# Shaping a nanobody against a LytR/AlgR response regulator

The target is a LytR/AlgR family response regulator transcription factor from Paenibacillus, possibly only one domain of it. The binder is a 115-residue nanobody, numbered sequentially rather than by an antibody scheme.

Target sequence: MAICINNPALSKEISNRLRQCCFPNGIQVSITYHNENSLLREMSSGKYDLIFLHVNIPRQQALQIVEKSNVNVIFVCTCLTVSFYSDLGAFDNVIFLKEPSIKDNICVLVNETLRLKSIREREVLLIKNQHGIFKVRLCDILFLENHDKSIHIHTQTEAITSFSTMKEYECKLVNHGFYRCHTSYIVNTNYIASIQANVLSLINNQTIPISRYRKKGLLETYSFHGVM

Starting nanobody: EVQLVESGGGLVQTGDSLRLSCAASGSTFLINKMAWFRQAPGKQRELVARVAKNGDTYYADFAKVRFTISRDTAKQTVYLQMSSLRPEDTAVYYCAVRLLYVTYWGQGTQVTVSS

Folding the sequences together gives this model.
């Protein structure tokens, strides 16, 4: 966890409260203190799950932190709503912590965030092929491809052949942020780095074609299941 | 755990109105976005409308004029008011809610618009 709060008393209070939380399954909390500049330098590595900000940080730096943290959950500590908050409220990964409820709710909110992450990481797909039955986590799948009359399920490390069809996988994956963007491709929208006129790029720099008539549905799925 | 219950679907005639509702229960305090999707037979599932926690809405082009999405935060319920219904609106309508890492889906409610 990273704390970027320029009020020392509030920073200490949050830190002390977090250390007192009961976290399930032997989860250990590591807390690192930052200013805005040191946080921006270190957050790109996926080092932090949770980031705590104060409302008094400069608006441009807060937006940079939020935009850069597509995998982090950001808790914004505040007394009241200001125009600054309306900009941050558009981001799915931002949670506002209002005083005085910070003390009462921080452990519940952190625990719920960790639980939701665990639920996503436990979702699996069973894949049958000539070599047996394989269990693959949905969060490890980048895309599915129909190539040479067989389905190839691409993870970050390997491709797994399947006996199932694209239509069967489209139905199985429709609730999990996957979208059939082309007759021969189903993409995990969580791993899209960019969407252009007729192609998308994944975070691993692979390009996937987009059918003209499917592009609108891809964008709608991407915006609902992903970060703004 | 979030559970979604859709209601308000049914068989109606062209030009009629329907109001769909979807009540979210369970651990609902981290819900950010609520939405309606639809899927006609043989078609790909498509967004109808969504509403964010801050009240921002988005509508698909076919829905902009005829449909209205609304959200009751106290009840954690999302509504879809559909007016001037057409046979092409015939589909299963699904409620969806987004919580950080996870999306929960309803079982769907059938809407059938006869000519």
């Amino acid at each position: 966890m990273a704390i970027c709060i320029n009020n020392p008393a509030l920073s200490k209070e949050i830190s002390n409260r977090l250390r007192q939380c009961c976290f399930p399954n032997g989860i250990q909390v590591s807390i690192t203190y930052h200013n805005e500049n040191s946080l921006l330098r270190e957050m790109s590595s996926g080092k932090y799950d949770l980031i705590f900000l104060h409302v008094n940080i400069p608006r441009q730096q807060a937006l940079q932190i939020v935009e850069k943290s597509n995998v982090n959950v950001i808790f914004v500590c505040t007394c009241l709503t200001v125009s600054f908050y309306s900009d941050l409220g558009a981001f799915d990964n931002v949670i506002f912590l209002k005083e005085p409820s910070i003390k009462d709710n921080i452990c519940v909110l952190v625990n719920e965030t960790l639980r939701l992450k665990s639920i996503r990481e436990r979702e699996v797909l069973l894949i049958k092929n000539q070599h047996g039955i394989f269990k693959v986590r949905l969060c490890d799948i980048l895309f599915l491809e129909n190539h040479d009359k067989s389905i190839h399920i691409h993870t970050q490390t390997e491709a797994i052949t399947s006996f199932s069809t694209m239509k069967e996988y489209e139905c199985k994956l429709v609730n999990h942020g996957f979208y059939r963007c082309h007759t021969s491709y189903i993409v995990n929208t969580n791993y899209i780095a960019s969407i252009q006129a007729n192609v998308l790029s994944l975070i691993n720099n692979q390009t996937i074609p987009i059918s003209r008539y499917r592009k609108k549905g891809l964008l709608e799925t991407y915006s609902f299941h992903g970060v703004m | 755990e979030v559970q979604l219950v859709e209601s308000g679907g049914g068989l109606v005639q062209t030009g009629d109105s329907l109001r769909l509702s979807c009540a979210a229960s369970g651990s609902t305090f981290l819900i950010n976005k609520m939405a309606w999707f639809r899927q006609a037979p043989g078609k790909q599932r498509e967004l109808v409308a969504r509403v964010a926690k801050n009240g921002d809405t988005y509508y698909a082009d076919f829905a902009k004029v005829r449909f209205t999405i609304s959200r009751d935060t106290a009840k954690q319920t999302v509504y879809l008011q559909m007016s001037s219904l057409r046979p092409e609106d015939t589909a299963v309508y699904y409620c969806a809610v987004r919580l950080l890492y996870v999306t929960y889906w309803g079982q769907g409610t059938q809407v059938t618009v006869s000519s």

All structures and outcomes here come from computation, and none was measured experimentally.

In the starting design, CDR1 and CDR3 lie against the target's I95 and its helix around E112 and L116. The nanobody's K33 forms a salt bridge with target D92, while its A35, F37, A96 and R98 surround target F224. Framework residues Q44, R45 and W105 reach the target around E170 to R180.

Each candidate edits the parent, the best design so far. Edited residues always belong to the nanobody, and the partners they touch belong to the target.

## 1. K33W, N54R, L99A, Y104D

K33 pairs with target D92 and touches S223 and F224, L99 rests on L116, and N54 and Y104 only graze the surface. What happens when all four change?

Prediction: The candidate underperforms badly in silico, with no reliable binding position. Tryptophan cannot keep the salt bridge, which may contribute, but no edit is isolated.

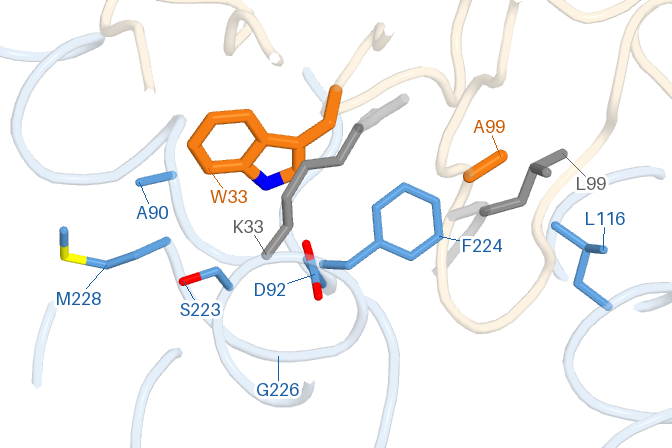
K33W and L99A near target D92, L116 and F224, with old side chains gray, new ones orange and target residues blue. In every panel, a dashed line is a polar contact in that particular model; the discussion ignores those that don't recur across predictions.

## 2. L30F, A35G, Y58F, T103K

L30 touches target I95 and E112, A35 meets F224, Y58 leans on E220, and T103 hydrogen-bonds to H225. How does this combination fare?

Prediction: It is predicted to be very harmful, and its placement is uncertain. Trimming A35 while lengthening T103 could spoil the fit around target F224 and H225.

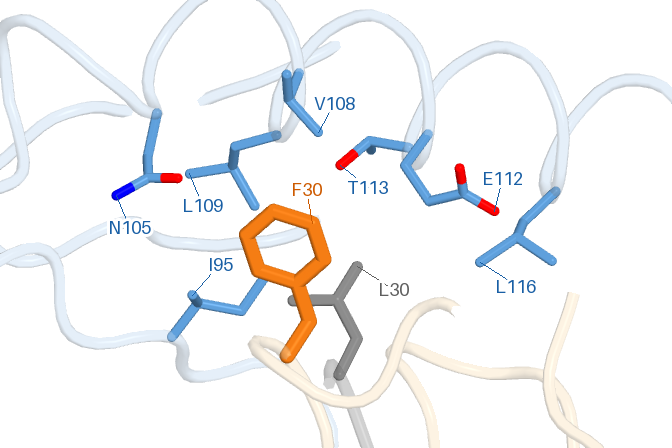
L30F near target I95, L109 and E112.

## 3. Y58F, Y101V, T103H, Y104F

Y58 contacts target E220, Y101 lies across V73, L116, K117 and R120, T103 meets F224 and H225, and Y104 skims the helix. What follows from replacing the tyrosines and threonine together?

Prediction: The result falls far below the parent in silico. Without a dependable modelled complex, the cause stays open.

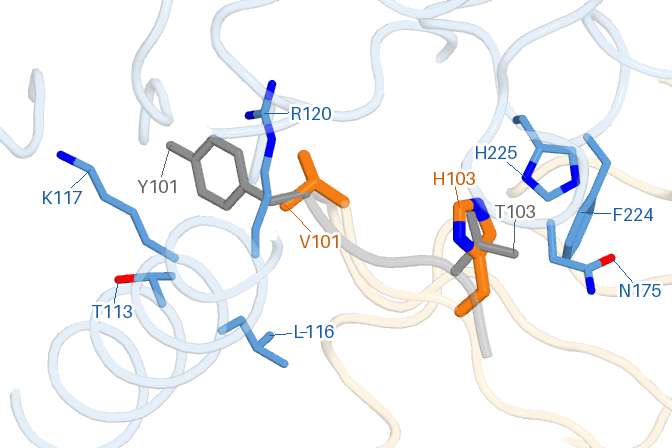
Y101V and T103H near target L116, R120 and H225.

## 4. R98K

In CDR3, R98 sits against target F224 and H225 and hydrogen-bonds to the H225 backbone. Does the choice of positive side chain matter?

Prediction: Lysine outperforms arginine in silico, and this candidate becomes the parent. K98 keeps the F224 contact and the backbone bond, and adds a salt bridge to target D92. Its compact amine probably suits the space beside that carboxylate better than arginine's broad tip.

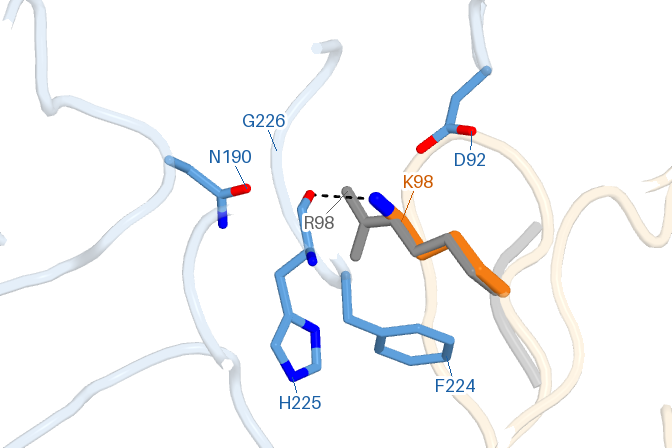
R98K with target D92, F224 and H225.

## 5. F29N, A96Y, L99I, Y104W

F29 covers target V108, L109 and E112, A96 meets F224, L99 touches L116, and Y104 is peripheral. What does redistributing their bulk do?

Prediction: The edits are predicted to be strongly harmful, leaving no convincing pose. Asparagine may be too polar for the target's V108 and L109, and tyrosine may crowd F224.

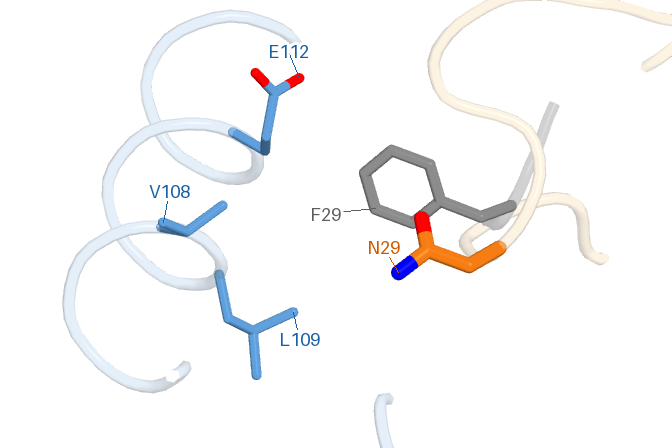
F29N near target V108, L109 and E112.

## 6. V102R

V102 in CDR3 lies against target L116, I119 and R120, with E123 nearby. How does arginine do here?

Prediction: It underperforms by a wide margin in silico. R102 keeps L116 and gains a salt bridge to E123, but no longer rests on I119 or R120. The nanobody's L100 and Y101 also leave target V73, and its F29 leaves E112. In this parent, the lost packing seems to outweigh the charge pair.

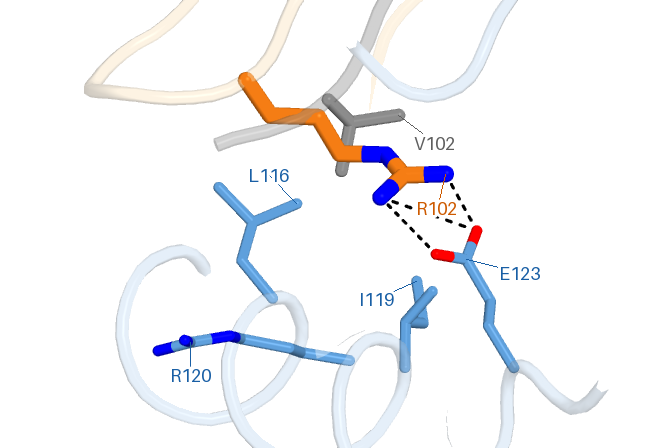
V102R with target L116, I119, R120 and E123.

## 7. N32T

N32 in CDR1 touches target D92 and hydrogen-bonds to its backbone. What changes with threonine?

Prediction: The edit is predicted to be harmless but offers no clear gain, so the parent stays. T32 touches D92 without the hydrogen bond, while the nanobody's K53 finds the backbone of target V94. The two changes may cancel.

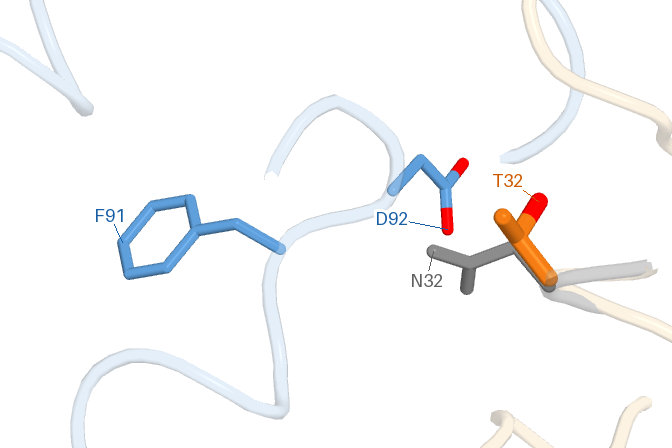
N32T beside target F91 and D92.

## 8. L30K

L30 in CDR1 rests on target I95 and the acidic E112. Does lysine suit this mixed surface?

Prediction: The candidate underperforms in silico. K30 finds no lasting partner, and the nanobody's L100 and Y101 lose contact with target V73. A long, charged side chain may unsettle the neighbouring loop instead of reaching E112.

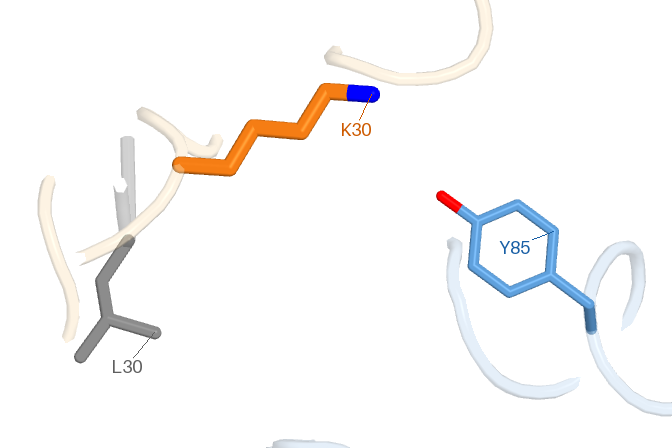
L30K and target Y85, with the old binder laid onto the new pose.

## 9. F29S, R50T, L100R, T103S

F29 and L100 cover the largely hydrophobic target surface around I95, L109 and L116. R50 hydrogen-bonds to S223, and T103 to H225. What do these replacements bring?

Prediction: They are predicted to be very harmful. The nanobody shifts, and S29 hardly reaches the target. R100 pairs with target D92 but approaches the like-charged R120, while the nanobody's K33 loses its own bridge to D92. Giving up hydrophobic contact for a competing charge is a plausible cause.

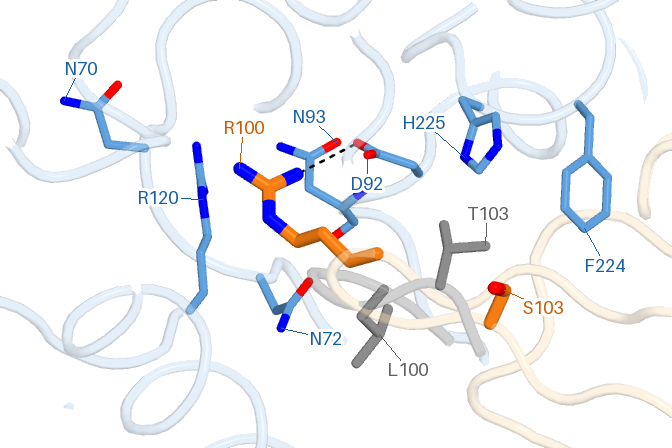
L100R and T103S with target D92, N93, R120 and F224.

## 10. R50Q

R50 in CDR2 hydrogen-bonds to target S223 and touches F224. Can neutral glutamine do the same job?

Prediction: It underperforms severely in silico. Q50 keeps both partners and even adds hydrogen bonds to their backbones, so the contacts do not explain the drop. Arginine's charge or reach may matter.

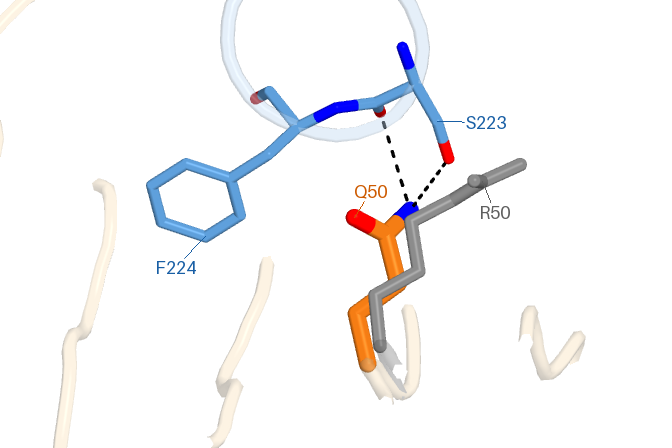
R50Q with target S223 and F224.

## 11. F29R, L30F, N54D, L100V

F29, L30 and L100 share the target surface around I95 and the L109 helix, while N54 brushes S86. How does the interface respond?

Prediction: A large harmful effect is predicted, and no pose is trustworthy. Placing a charge at 29 and shortening 100 could both weaken hydrophobic packing.

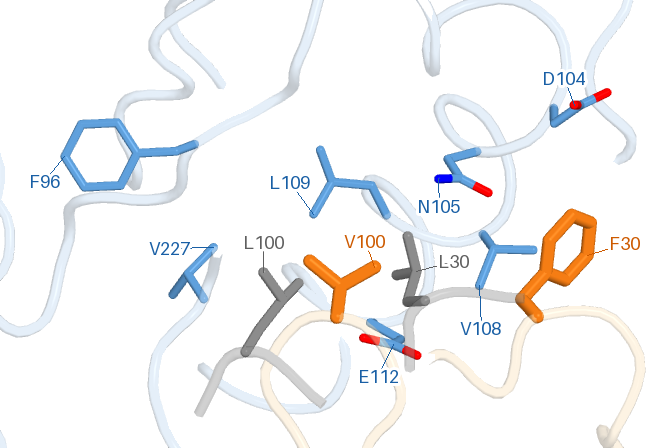
L100V and L30F near target V108, L109 and E112.

## 12. L30G, N32L, K33Y, Y104R

L30 touches target I95 and E112, N32 and K33 engage D92, and Y104 barely reaches the helix. What does this reworking achieve?

Prediction: The candidate trails far behind in silico, without a secure placement. Leucine and tyrosine cannot reproduce the charged and polar pairing with target D92, one possible reason.

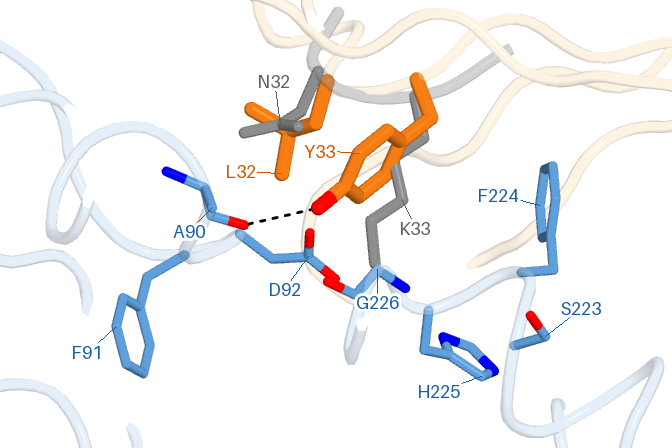
K33Y and N32L near target D92, S223 and F224.

## 13. S27A, A35N, K98R, Y101F

S27 grazes target E112 and R115, A35 meets F224, K98 pairs with D92, and Y101 spans V73 to R120. Where do these edits lead?

Prediction: They are predicted to be highly harmful, and the complex is poorly defined. K98R undoes an earlier gain, and asparagine may fit badly against target F224.

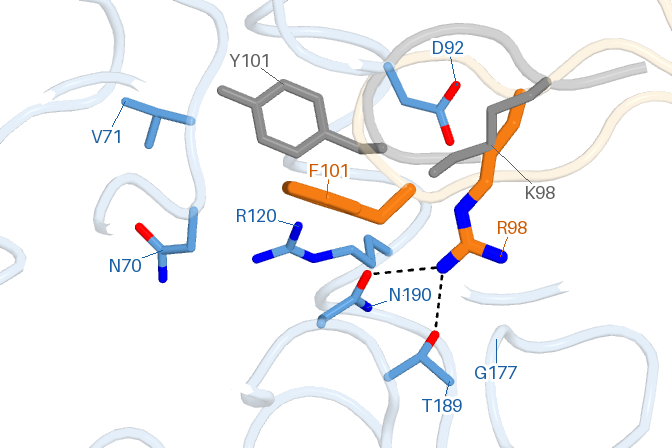
Y101F and K98R near target D92 and R120.

## 14. N32T, K53R, L99Y, V102R

N32 engages target D92, K53 has no consistent partner, and L99 and V102 both rest on L116. How do two familiar edits behave with two new ones?

Prediction: The set is predicted to be helpful, and all four edits enter the new parent. T32 bonds to the target's D92 backbone, R53 lies against F96, Y99 keeps L116 while hydrogen-bonding to E112, and R102 pairs with E123.

Alone, N32T is neutral and V102R very harmful, so the gain probably involves K53R, L99Y or their interplay with the others. Tyrosine offers both a ring and a hydroxyl to a helix that is partly greasy and partly acidic.

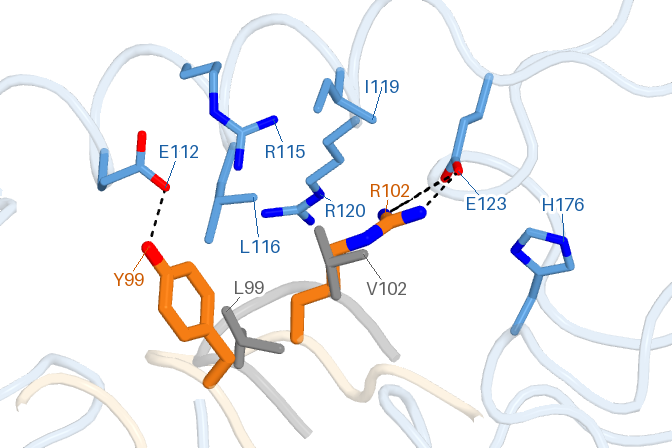
V102R and L99Y with target E112, L116 and E123.

## 15. F29Y, R50A, L100F, Y101F

F29 now touches target L97, N105 and V108, and R50 holds S223. L100 and Y101 both meet L116. What comes of three ring substitutions and an alanine?

Prediction: The candidate greatly underperforms in silico. The pose moves: Y29 bonds to target S101, F100 reaches D92 and N93, F101 lies along L116 to R120, and A50 loses contact. Removing R50 is a suspect, given the R50Q result.

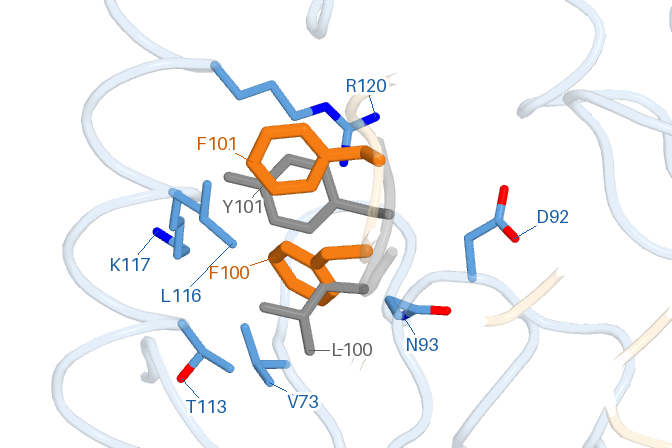
L100F and Y101F with target V73, D92, L116 and R120.

## 16. L30P, A52N, Y101G, T103P

L30 touches target I95, L109 and E112, and A52 brushes G89 and A90. Y101 contacts L116, K117 and M228, and T103 hydrogen-bonds to H225. What happens with two prolines, an asparagine and a glycine?

Prediction: The candidate outperforms the parent in silico, and all four edits are kept. P30, N52 and G101 make little or no contact, while P103 rests on target H225. Elsewhere, the nanobody's T28 gains target V108, its F29 gains L109, and its T32 bonds to the D92 side chain. Proline's rigidity and glycine's freedom may reshape the loops to seat their neighbours better, though no single edit can be credited.

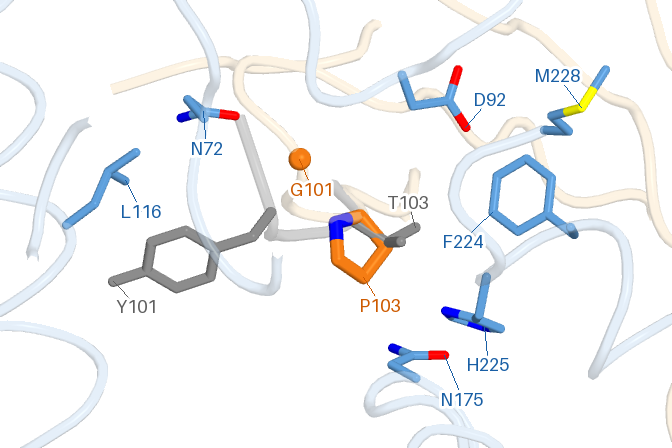
Y101G and T103P with target N72, D92 and H225.

## The resulting design

Candidate 16 is the best overall and far outperforms the start in silico, with a confidently predicted interface. It carries L30P, N32T, A52N, K53R, R98K, L99Y, Y101G, V102R and T103P.

Final sequence: EVQLVESGGGLVQTGDSLRLSCAASGSTFPITKMAWFRQAPGKQRELVARVNRNGDTYYADFAKVRFTISRDTAKQTVYLQMSSLRPEDTAVYYCAVKYLGRPYWGQGTQVTVSS

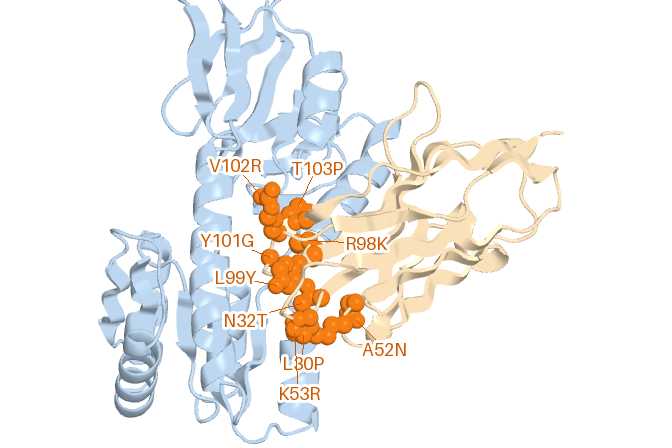
The final complex, with the target pale blue, the binder pale orange and side chains that differ from the start as orange spheres.

## What this target wants

The predictions favor lysines at nanobody positions 33 and 98 beside target D92, supported by a small polar residue at 32. Around target F224, they favor keeping the small A35 and A96, the aromatic F37 and W105, and arginine at 50. Only positions 32, 50 and 98 among these are tested singly.

Nanobody F29 and L100 supply hydrophobic cover for target I95, V108, L109 and L116. At the edges, the best model pairs Y99 with target E112, R102 with E123, and R53 with the backbone around G89 to V94. The unedited Q44 and R45 hold the target region around E170 to R180.

The predictions argue against lysine at 30, glutamine at 50, and arginine at 102 without its accompanying edits. Less directly, they discourage polar residues at 29 and aromatic ones at 33. Positions 30 and 101 need not grip the target and may matter more for loop shape, while an added hydrogen bond or salt bridge does not by itself ensure a better predicted design.